# Fitting a helical minibinder to a SnoaL-like domain

This site on a SnoaL-like domain-containing protein poses a mixed chemical problem. A binder has to cover aromatic and aliphatic side chains while also accommodating the charged residues and exposed backbone around them. The candidate here is an 84-residue minibinder. Nothing is measured in a lab: each structure and each effect is a computed prediction.

Target sequence: MPRTQRSYPSDLTDARWELPEPTPCGSWDERTRNGWYYWGMQEETARSAIDTFISAFNASDDSYVTALLSQALTSDVVFWGPLGRVEGIAAVERFVLDIRRHPAGTGTMVRCSAVDMPDEWARYQWVFTTPDGGPRLAGTDVVHLRRSLIDQVIVFAGEIEPSTS

Starting binder sequence: MELIERLVAAVRELPPEFSGLLFMIVAQAQSQYNQTRRRVRRENPGGELSEEEIEAEAERRWREEHPREIALAQRVIAARRALR

Backbone model:
């Protein structure tokens, strides 16, 4: 397994303890160091897709929503909400458009945390506010990325209560 | 809580294209209520309160701490029904 050649040769325990193979086939030249750039680019790519997804909620006009979602989500995206699962980018678009039709006008969605990305999964917190001073809606999303686009979204509504001693 | 259960039912009766914002509001309300209920349970570790008493106290606290979620949900339900 040269991809993660830092693994020791397998014996009876290696199959059980196969770590993500940290030994890339690449050398310790610039291509091996590109593994480090790849991780940074992967996180930046995730952040970009996430912020593009969020920007669809904030678009100045509904006509921009389709294009923004297409730049963030795969066509076959799966969206897991607390009240149900929907499939496909068109279903997500309907969800986004409905959120934008707040009785007091279009609200504002903000990512209010860093993006934490262990491998192909990322998580972030968000807040949605409206012009009429209605309740602040908040939550945490967990997303999966396929290449540069989000193909799964899991929504946890509500703020996480701080622990108490 | 019967009120949140009624809101969930209302969300599920609406067509999917009209339920997204309600979905977020109700999910937040459920999360807030569940957290409140857990706090009430932690305050009564010896089982001093019945489950009904725990739920009643949690609902009382939740309504006091989060008065605007229900009002917003009701406004959105009314607005969505007018669109049908």
């Amino acid at each position: 397994m040269p991809r993660t050649q830092r693994s020791y040769p397998s014996d009876l325990t290696d199959a059980r303890w196969e770590l993500p193979e940290p030994t890339p086939c690449g050398s310790w030249d610039e291509r091996t160091r590109n593994g480090w750039y790849y991780w940074g680019m992967q996180e930046e790519t995730a952040r970009s897709a996430i912020d593009t997804f969020i920007s669809a909620f904030n678009a100045s006009d509904d006509s921009y929503v389709t294009a923004l979602l297409s730049q963030a989500l795969t066509s076959d995206v799966v969206f897991w909400g607390p009240l149900g699962r929907v499939e496909g980018i068109a279903a997500v678009e309907r969800f986004v458009l409905d959120i934008r039709r707040h009785p007091a006008g279009t609200g504002t969605m903000v990512r209010c945390s860093a993006v934490d990305m262990p491998d192909e999964w990322a998580r972030y917190q968000w807040v949605f506010t409206t012009p009429d001073g209605g309740p602040r809606l908040a939550g945490t999303d967990v997303v999966h990325l396929r290449r540069s686009l989000i193909d799964q979204v899991i929504v946890f509504a509500g703020e996480i209560e701080p622990s108490t001693s | 809580m019967e009120l949140i259960e009624r809101l969930v039912a209302a969300v599920r009766e609406l067509p999917p294209e009209f339920s997204g914002l309600l979905f977020m509001i109700v999910a937040q309300a459920q999360s807030q209520y569940n957290q409140t209920r857990r706090r009430v349970r932690r305050e009564n570790p010896g089982g001093e309160l019945s489950e009904e008493e725990i739920e009643a106290e949690a609902e009382r606290r939740w309504r006091e701490e989060h008065p605007r979620e229900i009002a917003l949900a009701q406004r959105v339900i009314a607005a969505r029904r007018a669109l049908r």

At the start, binder helix 2 lays F23 and M24 against a hydrophobic patch that includes target P82, F95, I99 and W126, while helix 4 meets the loops around target H102 and P135. Every substitution is in the binder, and each design is compared with its parent, the best design up to that point.

## Helix 2 and the loop before it

In what direction, if any, would E17Q, M24W and Q28Y move predicted binding?

Result: Sharply downward, so the parent stays. In the parent, E17 touches target R94, M24 sits in the hydrophobic patch, and Q28 hydrogen-bonds to the backbone of target R136 and A138. The variant cannot be placed reliably. Two bulky rings may crowd the interface, but no substitution can be blamed individually.

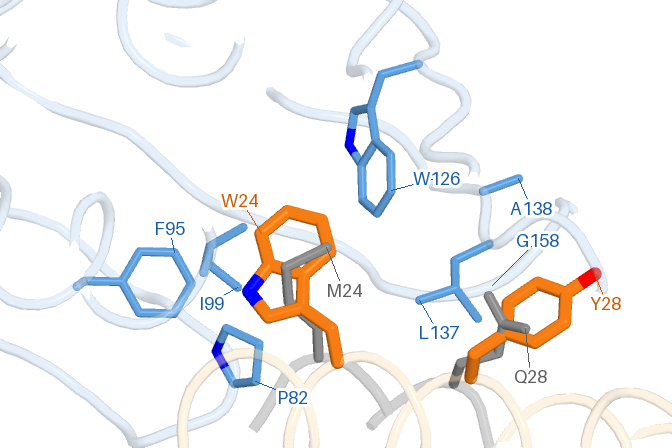
M24W and Q28Y near target F95, W126 and L137, with old side chains gray, new ones orange and target residues blue. In every panel, a dashed line is a polar contact in that particular model; some don't hold up in repeat predictions, and the text doesn't count them.

Is the G20I design expected to bind less or more avidly than the parent?

Result: Far less avidly, and it is dropped. Binder G20 makes a backbone hydrogen bond to target D98, whereas the isoleucine variant has no dependable bound structure. So close an approach probably leaves little room for a branched side chain.

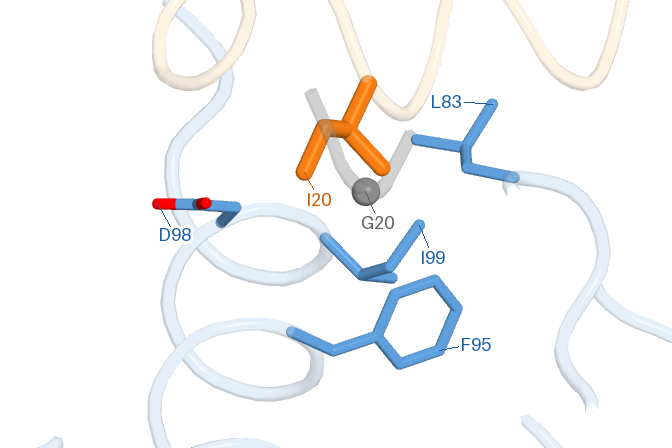
G20I beside target F95, D98 and I99.

How is modelled binding affected by E17N, F18L and G20S?

Result: Very negatively, and none is kept. In the parent, E17 rests on target R94, F18 grazes target D98 and R101, and G20 bonds to that same aspartate. The new contacts are uncertain. Losing glycine may again matter, although the loop substitutions could also contribute.

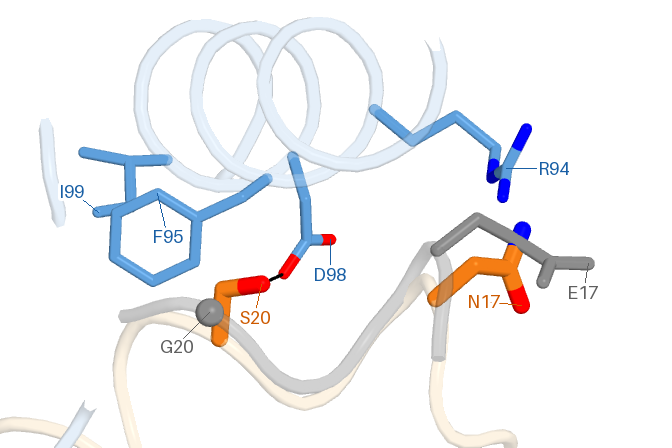
G20S and E17N near target R94 and D98.

## Helix 4 and the central patch

Does A79D represent an improvement in predicted binding?

Result: Yes, and this design becomes the parent. Alanine makes no lasting contact, while aspartate reaches from helix 4 to hydrogen-bond with target H102. A carboxylate suits a histidine partner, but other contacts shift too, including a lost salt bridge between binder R75 and target D132, so the new bond may not be the whole cause.

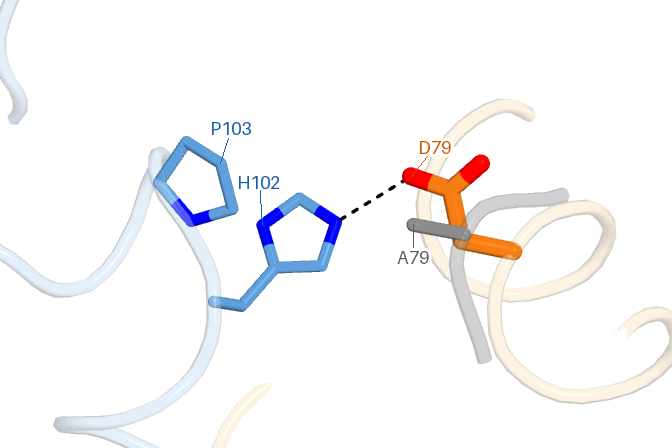
A79D beside target H102 and P103.

Which way, if any, would F23T, M24L and L72W move computed binding?

Result: It stays about level, and the parent is retained. Threonine keeps only target P82 and L83 from the broad footprint of F23. Leucine still occupies the hydrophobic patch, and tryptophan adds a hydrogen bond to target H102. The effects may each be small or may cancel.

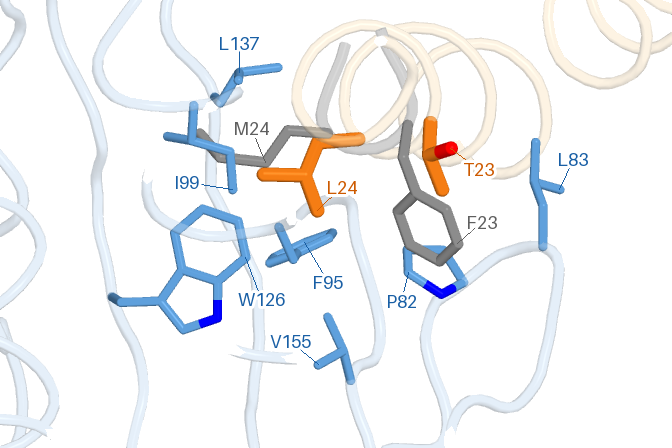
M24L and F23T among target P82, F95, I99 and W126.

Is the design with F18N, Q28N and D79A predicted to bind less or more avidly?

Result: Much less avidly, so it is set aside. Binder N18 gains a backbone hydrogen bond to target D98. However, the shorter amide at 28 bonds to target A138 without reaching R136, and alanine at 79 gives up target H102. Either loss could contribute.

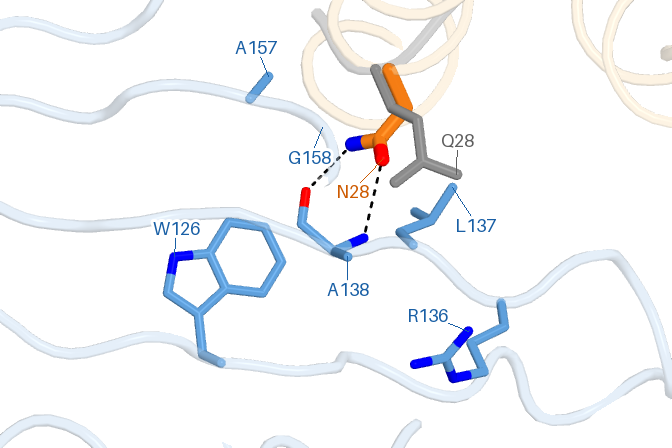
Q28N near target R136, L137 and A138.

## The polar stretch of helix 2

How is predicted binding affected by Q30E?

Result: Negatively, so glutamine stays. Q30 only brushes target P82 and L83, and glutamate brushes just the latter, while binder F23 loses contact with the proline. A negative charge may be unwelcome beside these nonpolar residues.

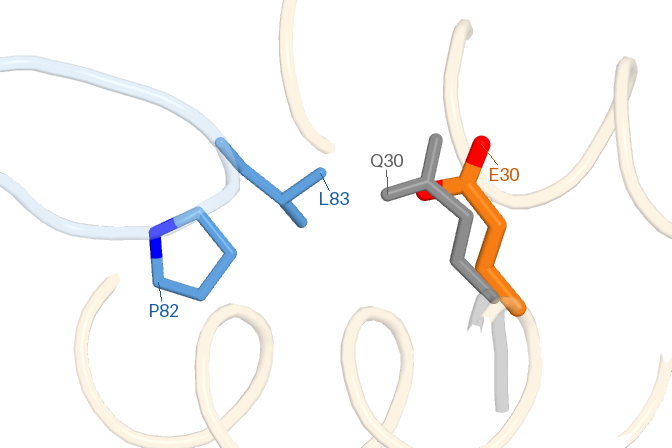
Q30E beside target P82 and L83.

Does S31N represent an improvement in modelled binding?

Result: Yes, and it is carried forward with A79D. Serine hydrogen-bonds to the backbone of target A157. Asparagine keeps that bond, rests against the same residue and adds a bond to the backbone of target E159. Its longer amide side chain seems suited to bridging the two.

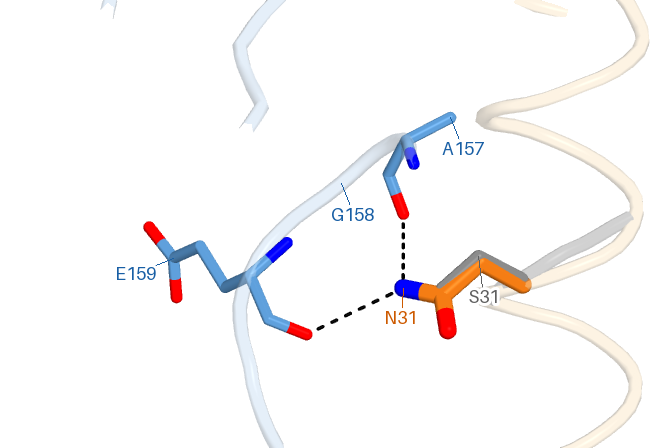
S31N alongside target A157, G158 and E159.

In what direction would N31Y, R68I and E69N move expected binding, if at all?

Result: Steeply downward, leaving the parent in place. The parent's N31 bonds to target A157 and E159, while R68 and E69 on helix 4 meet the loop around target P135. No trustworthy arrangement emerges for the variant. Tyrosine probably cannot reproduce the amide's bonds, and isoleucine's side chain forms none, but their effects are not separated.

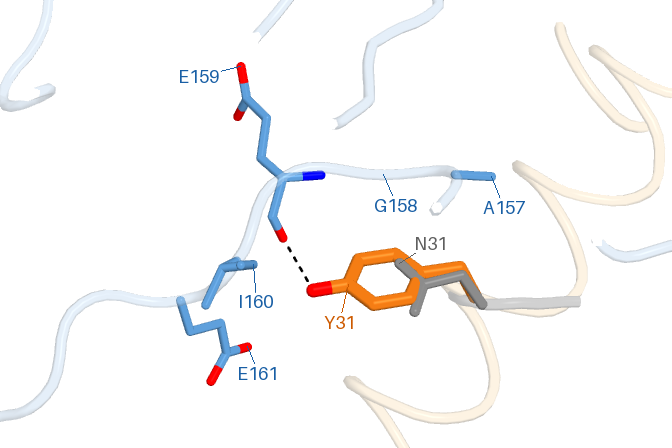
N31Y near target A157, E159 and E161.

## The hydrophobic patch and its flanking loops

Is the design with F23T alone computed to bind less or more avidly?

Result: About equally avidly, so the parent keeps phenylalanine. The ring touches target F79, G81, P82, L83, G84 and F95, whereas threonine reaches only P82, L83 and F95. The wider aromatic footprint apparently brings little net benefit.

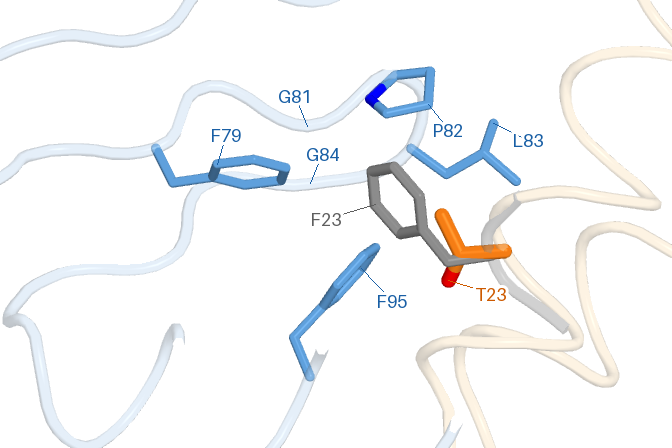
F23T among target F79, P82, L83 and F95.

How is predicted binding affected by S19A, L72F and R75L?

Result: Very negatively, and all are discarded. Binder position 19 skims target D98 either way. Phenylalanine at 72 trades target P103 for T130 and G134, and leucine at 75 also leaves P103. Binder V8 and V11 lose target L83, which suggests a wider shift, though its source is unclear.

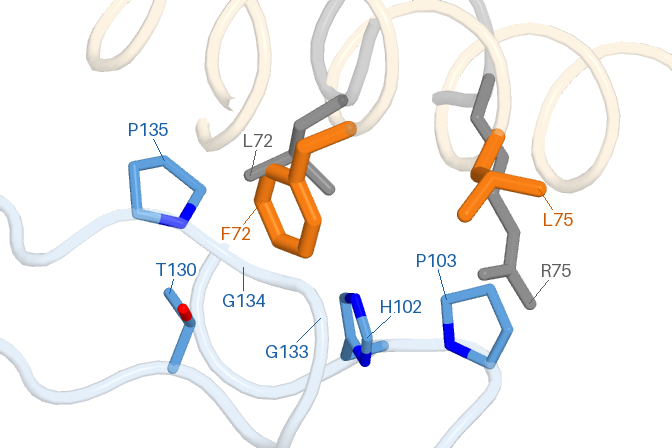
L72F and R75L near target H102, P103 and P135.

Does D79A on its own represent an improvement in computed binding?

Result: No, a large regression, so aspartate remains. In this parent D79 merely grazes target P103, as alanine does, so direct contacts do not explain the drop. Binder N31 loses its bond to target A157, hinting at an effect on how the whole binder sits.

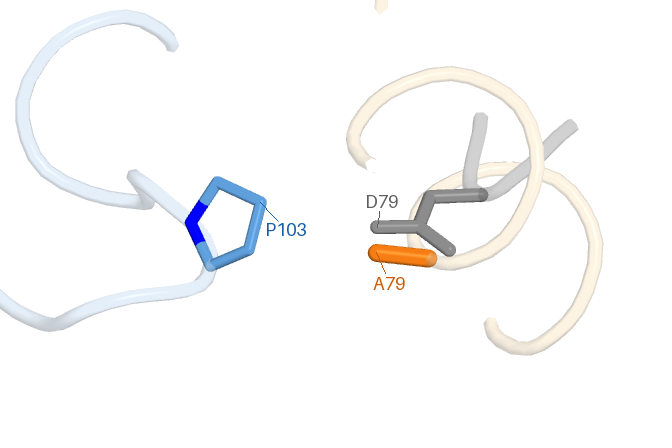
D79A beside target P103.

Which way, if any, would F23I move modelled binding?

Result: It stays put, as does the parent. Isoleucine retains target P82 and F95 and gives up the ring's other contacts. As with threonine, a smaller branched side chain seems sufficient.

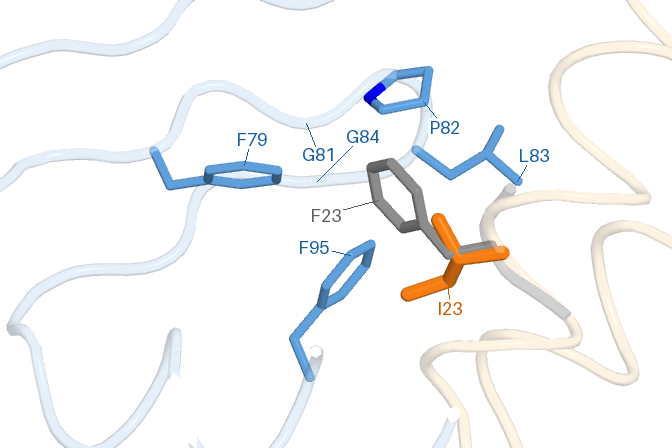
F23I among target F79, P82, L83 and F95.

Is the S19R design expected to bind less or more avidly?

Result: Far less avidly, and serine stays. At the start of helix 2, serine lightly touches target D98, and arginine adds only a glancing contact with target L83. Binder V11 and A27 both lose that leucine. The long, charged side chain may disturb the fit, but its own contacts explain little.

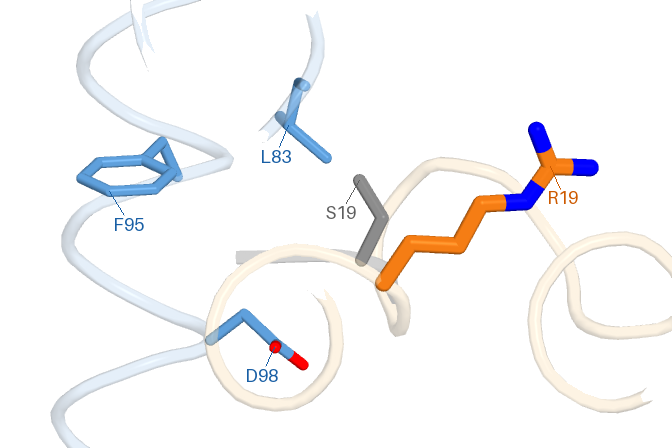
S19R near target L83, F95 and D98.

How is computed binding affected by R68M?

Result: Negatively, so it is not adopted. Arginine hydrogen-bonds to the backbone of target G133 and lies against G134 and P135. Methionine keeps only the proline contact, plausibly because it offers length without a hydrogen-bond donor.

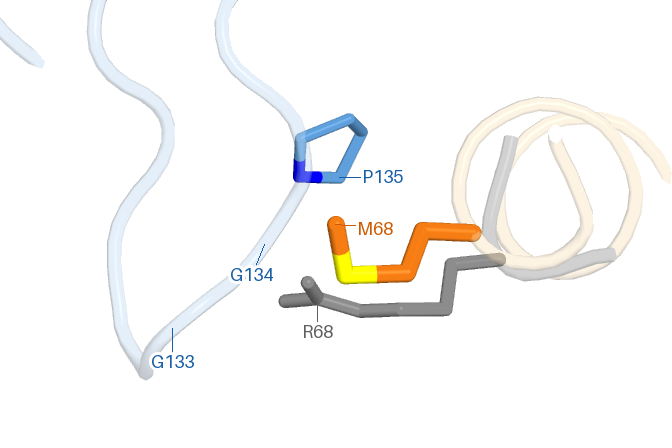
R68M beside target G133, G134 and P135.

Do E2L, F23T and A27G together represent an improvement in predicted binding?

Result: Yes, and all three enter the parent. Binder position 2 has no persistent contact before or after. T23 holds target P82 and F95, and glycine at 27 only skims target P82 and L83, where alanine packed. Elsewhere, binder R12 bonds to the backbone of target L83 and binder P16 meets target V86 and A91, while binder R68 loses its bond. Smaller side chains may let the helix settle differently. F23T alone is neutral, and no single substitution can take the credit.

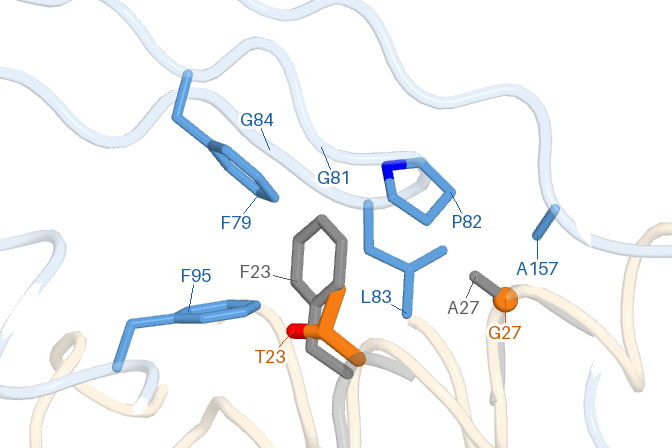
F23T and A27G near target P82, L83, F95 and A157.

## The two ends of helix 2

In what direction, if any, would L21A move predicted binding?

Result: Neither way to speak of, and leucine is kept. Alanine preserves the backbone bond to target D98 and the contact with H102, but loses target I99 and A104. The backbone interaction may matter more here than side-chain bulk.

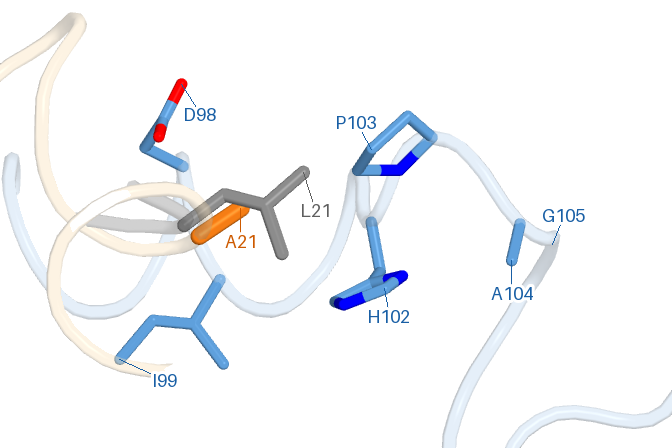
L21A near target D98, I99, H102 and A104.

Is the R42L design modelled to bind less or more avidly?

Result: About equally avidly, so the parent stands. Leucine gives up arginine's salt bridge to target E161, but binder R39 forms one instead, which may compensate.

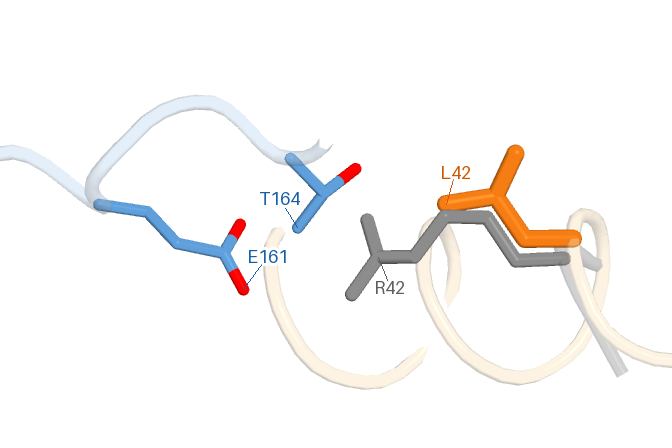
R42L near target E161 and T164.

## The whole interface

The best design carries E2L, F23T, A27G, S31N and A79D, and its predicted binding ranks far above that of the start.

Its sequence: MLLIERLVAAVRELPPEFSGLLTMIVGQAQNQYNQTRRRVRRENPGGELSEEEIEAEAERRWREEHPREIALAQRVIADRRALR

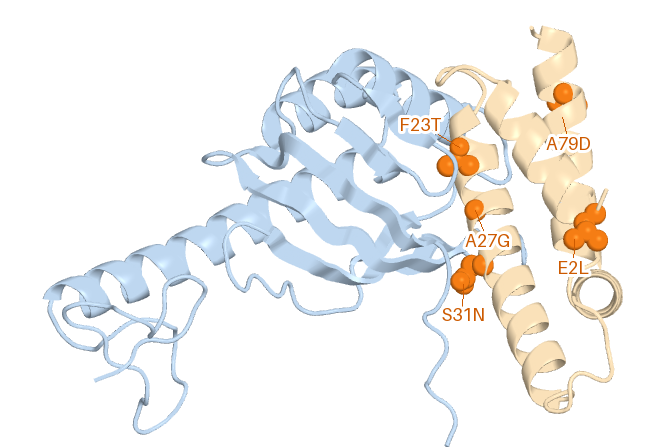
The final complex, with the target pale blue, the binder pale orange and side chains that differ from the start as orange spheres.

What does this target want from a binder?

The predictions favor a close-fitting helix with a hydrophobic middle. Binder M24 lies against target I99, W126, F128 and L137, while binder V8, V11 and V26 cover target L83. Position 23 needs no ring, since threonine or isoleucine serves about as well. Glycine at 27 is supported only in combination with E2L and F23T.

Around that middle, they favor polar side chains that reach the target's backbone: Q28 for target R136 and A138, and N31 for target A157 and E159. Aspartate is clearly preferred to alanine at binder position 79, although its contacts vary. Arginine outranks methionine at 68 in a parent where it bonds to target G133. The side chains of binder L21 and R42 appear more dispensable.

The predictions argue against enlarging binder S19 or G20, where helix 2 approaches target D98, and against glutamate at 30. Large aromatics at 24, 28 and 31 also look unfavorable, though that evidence comes only from combined substitutions.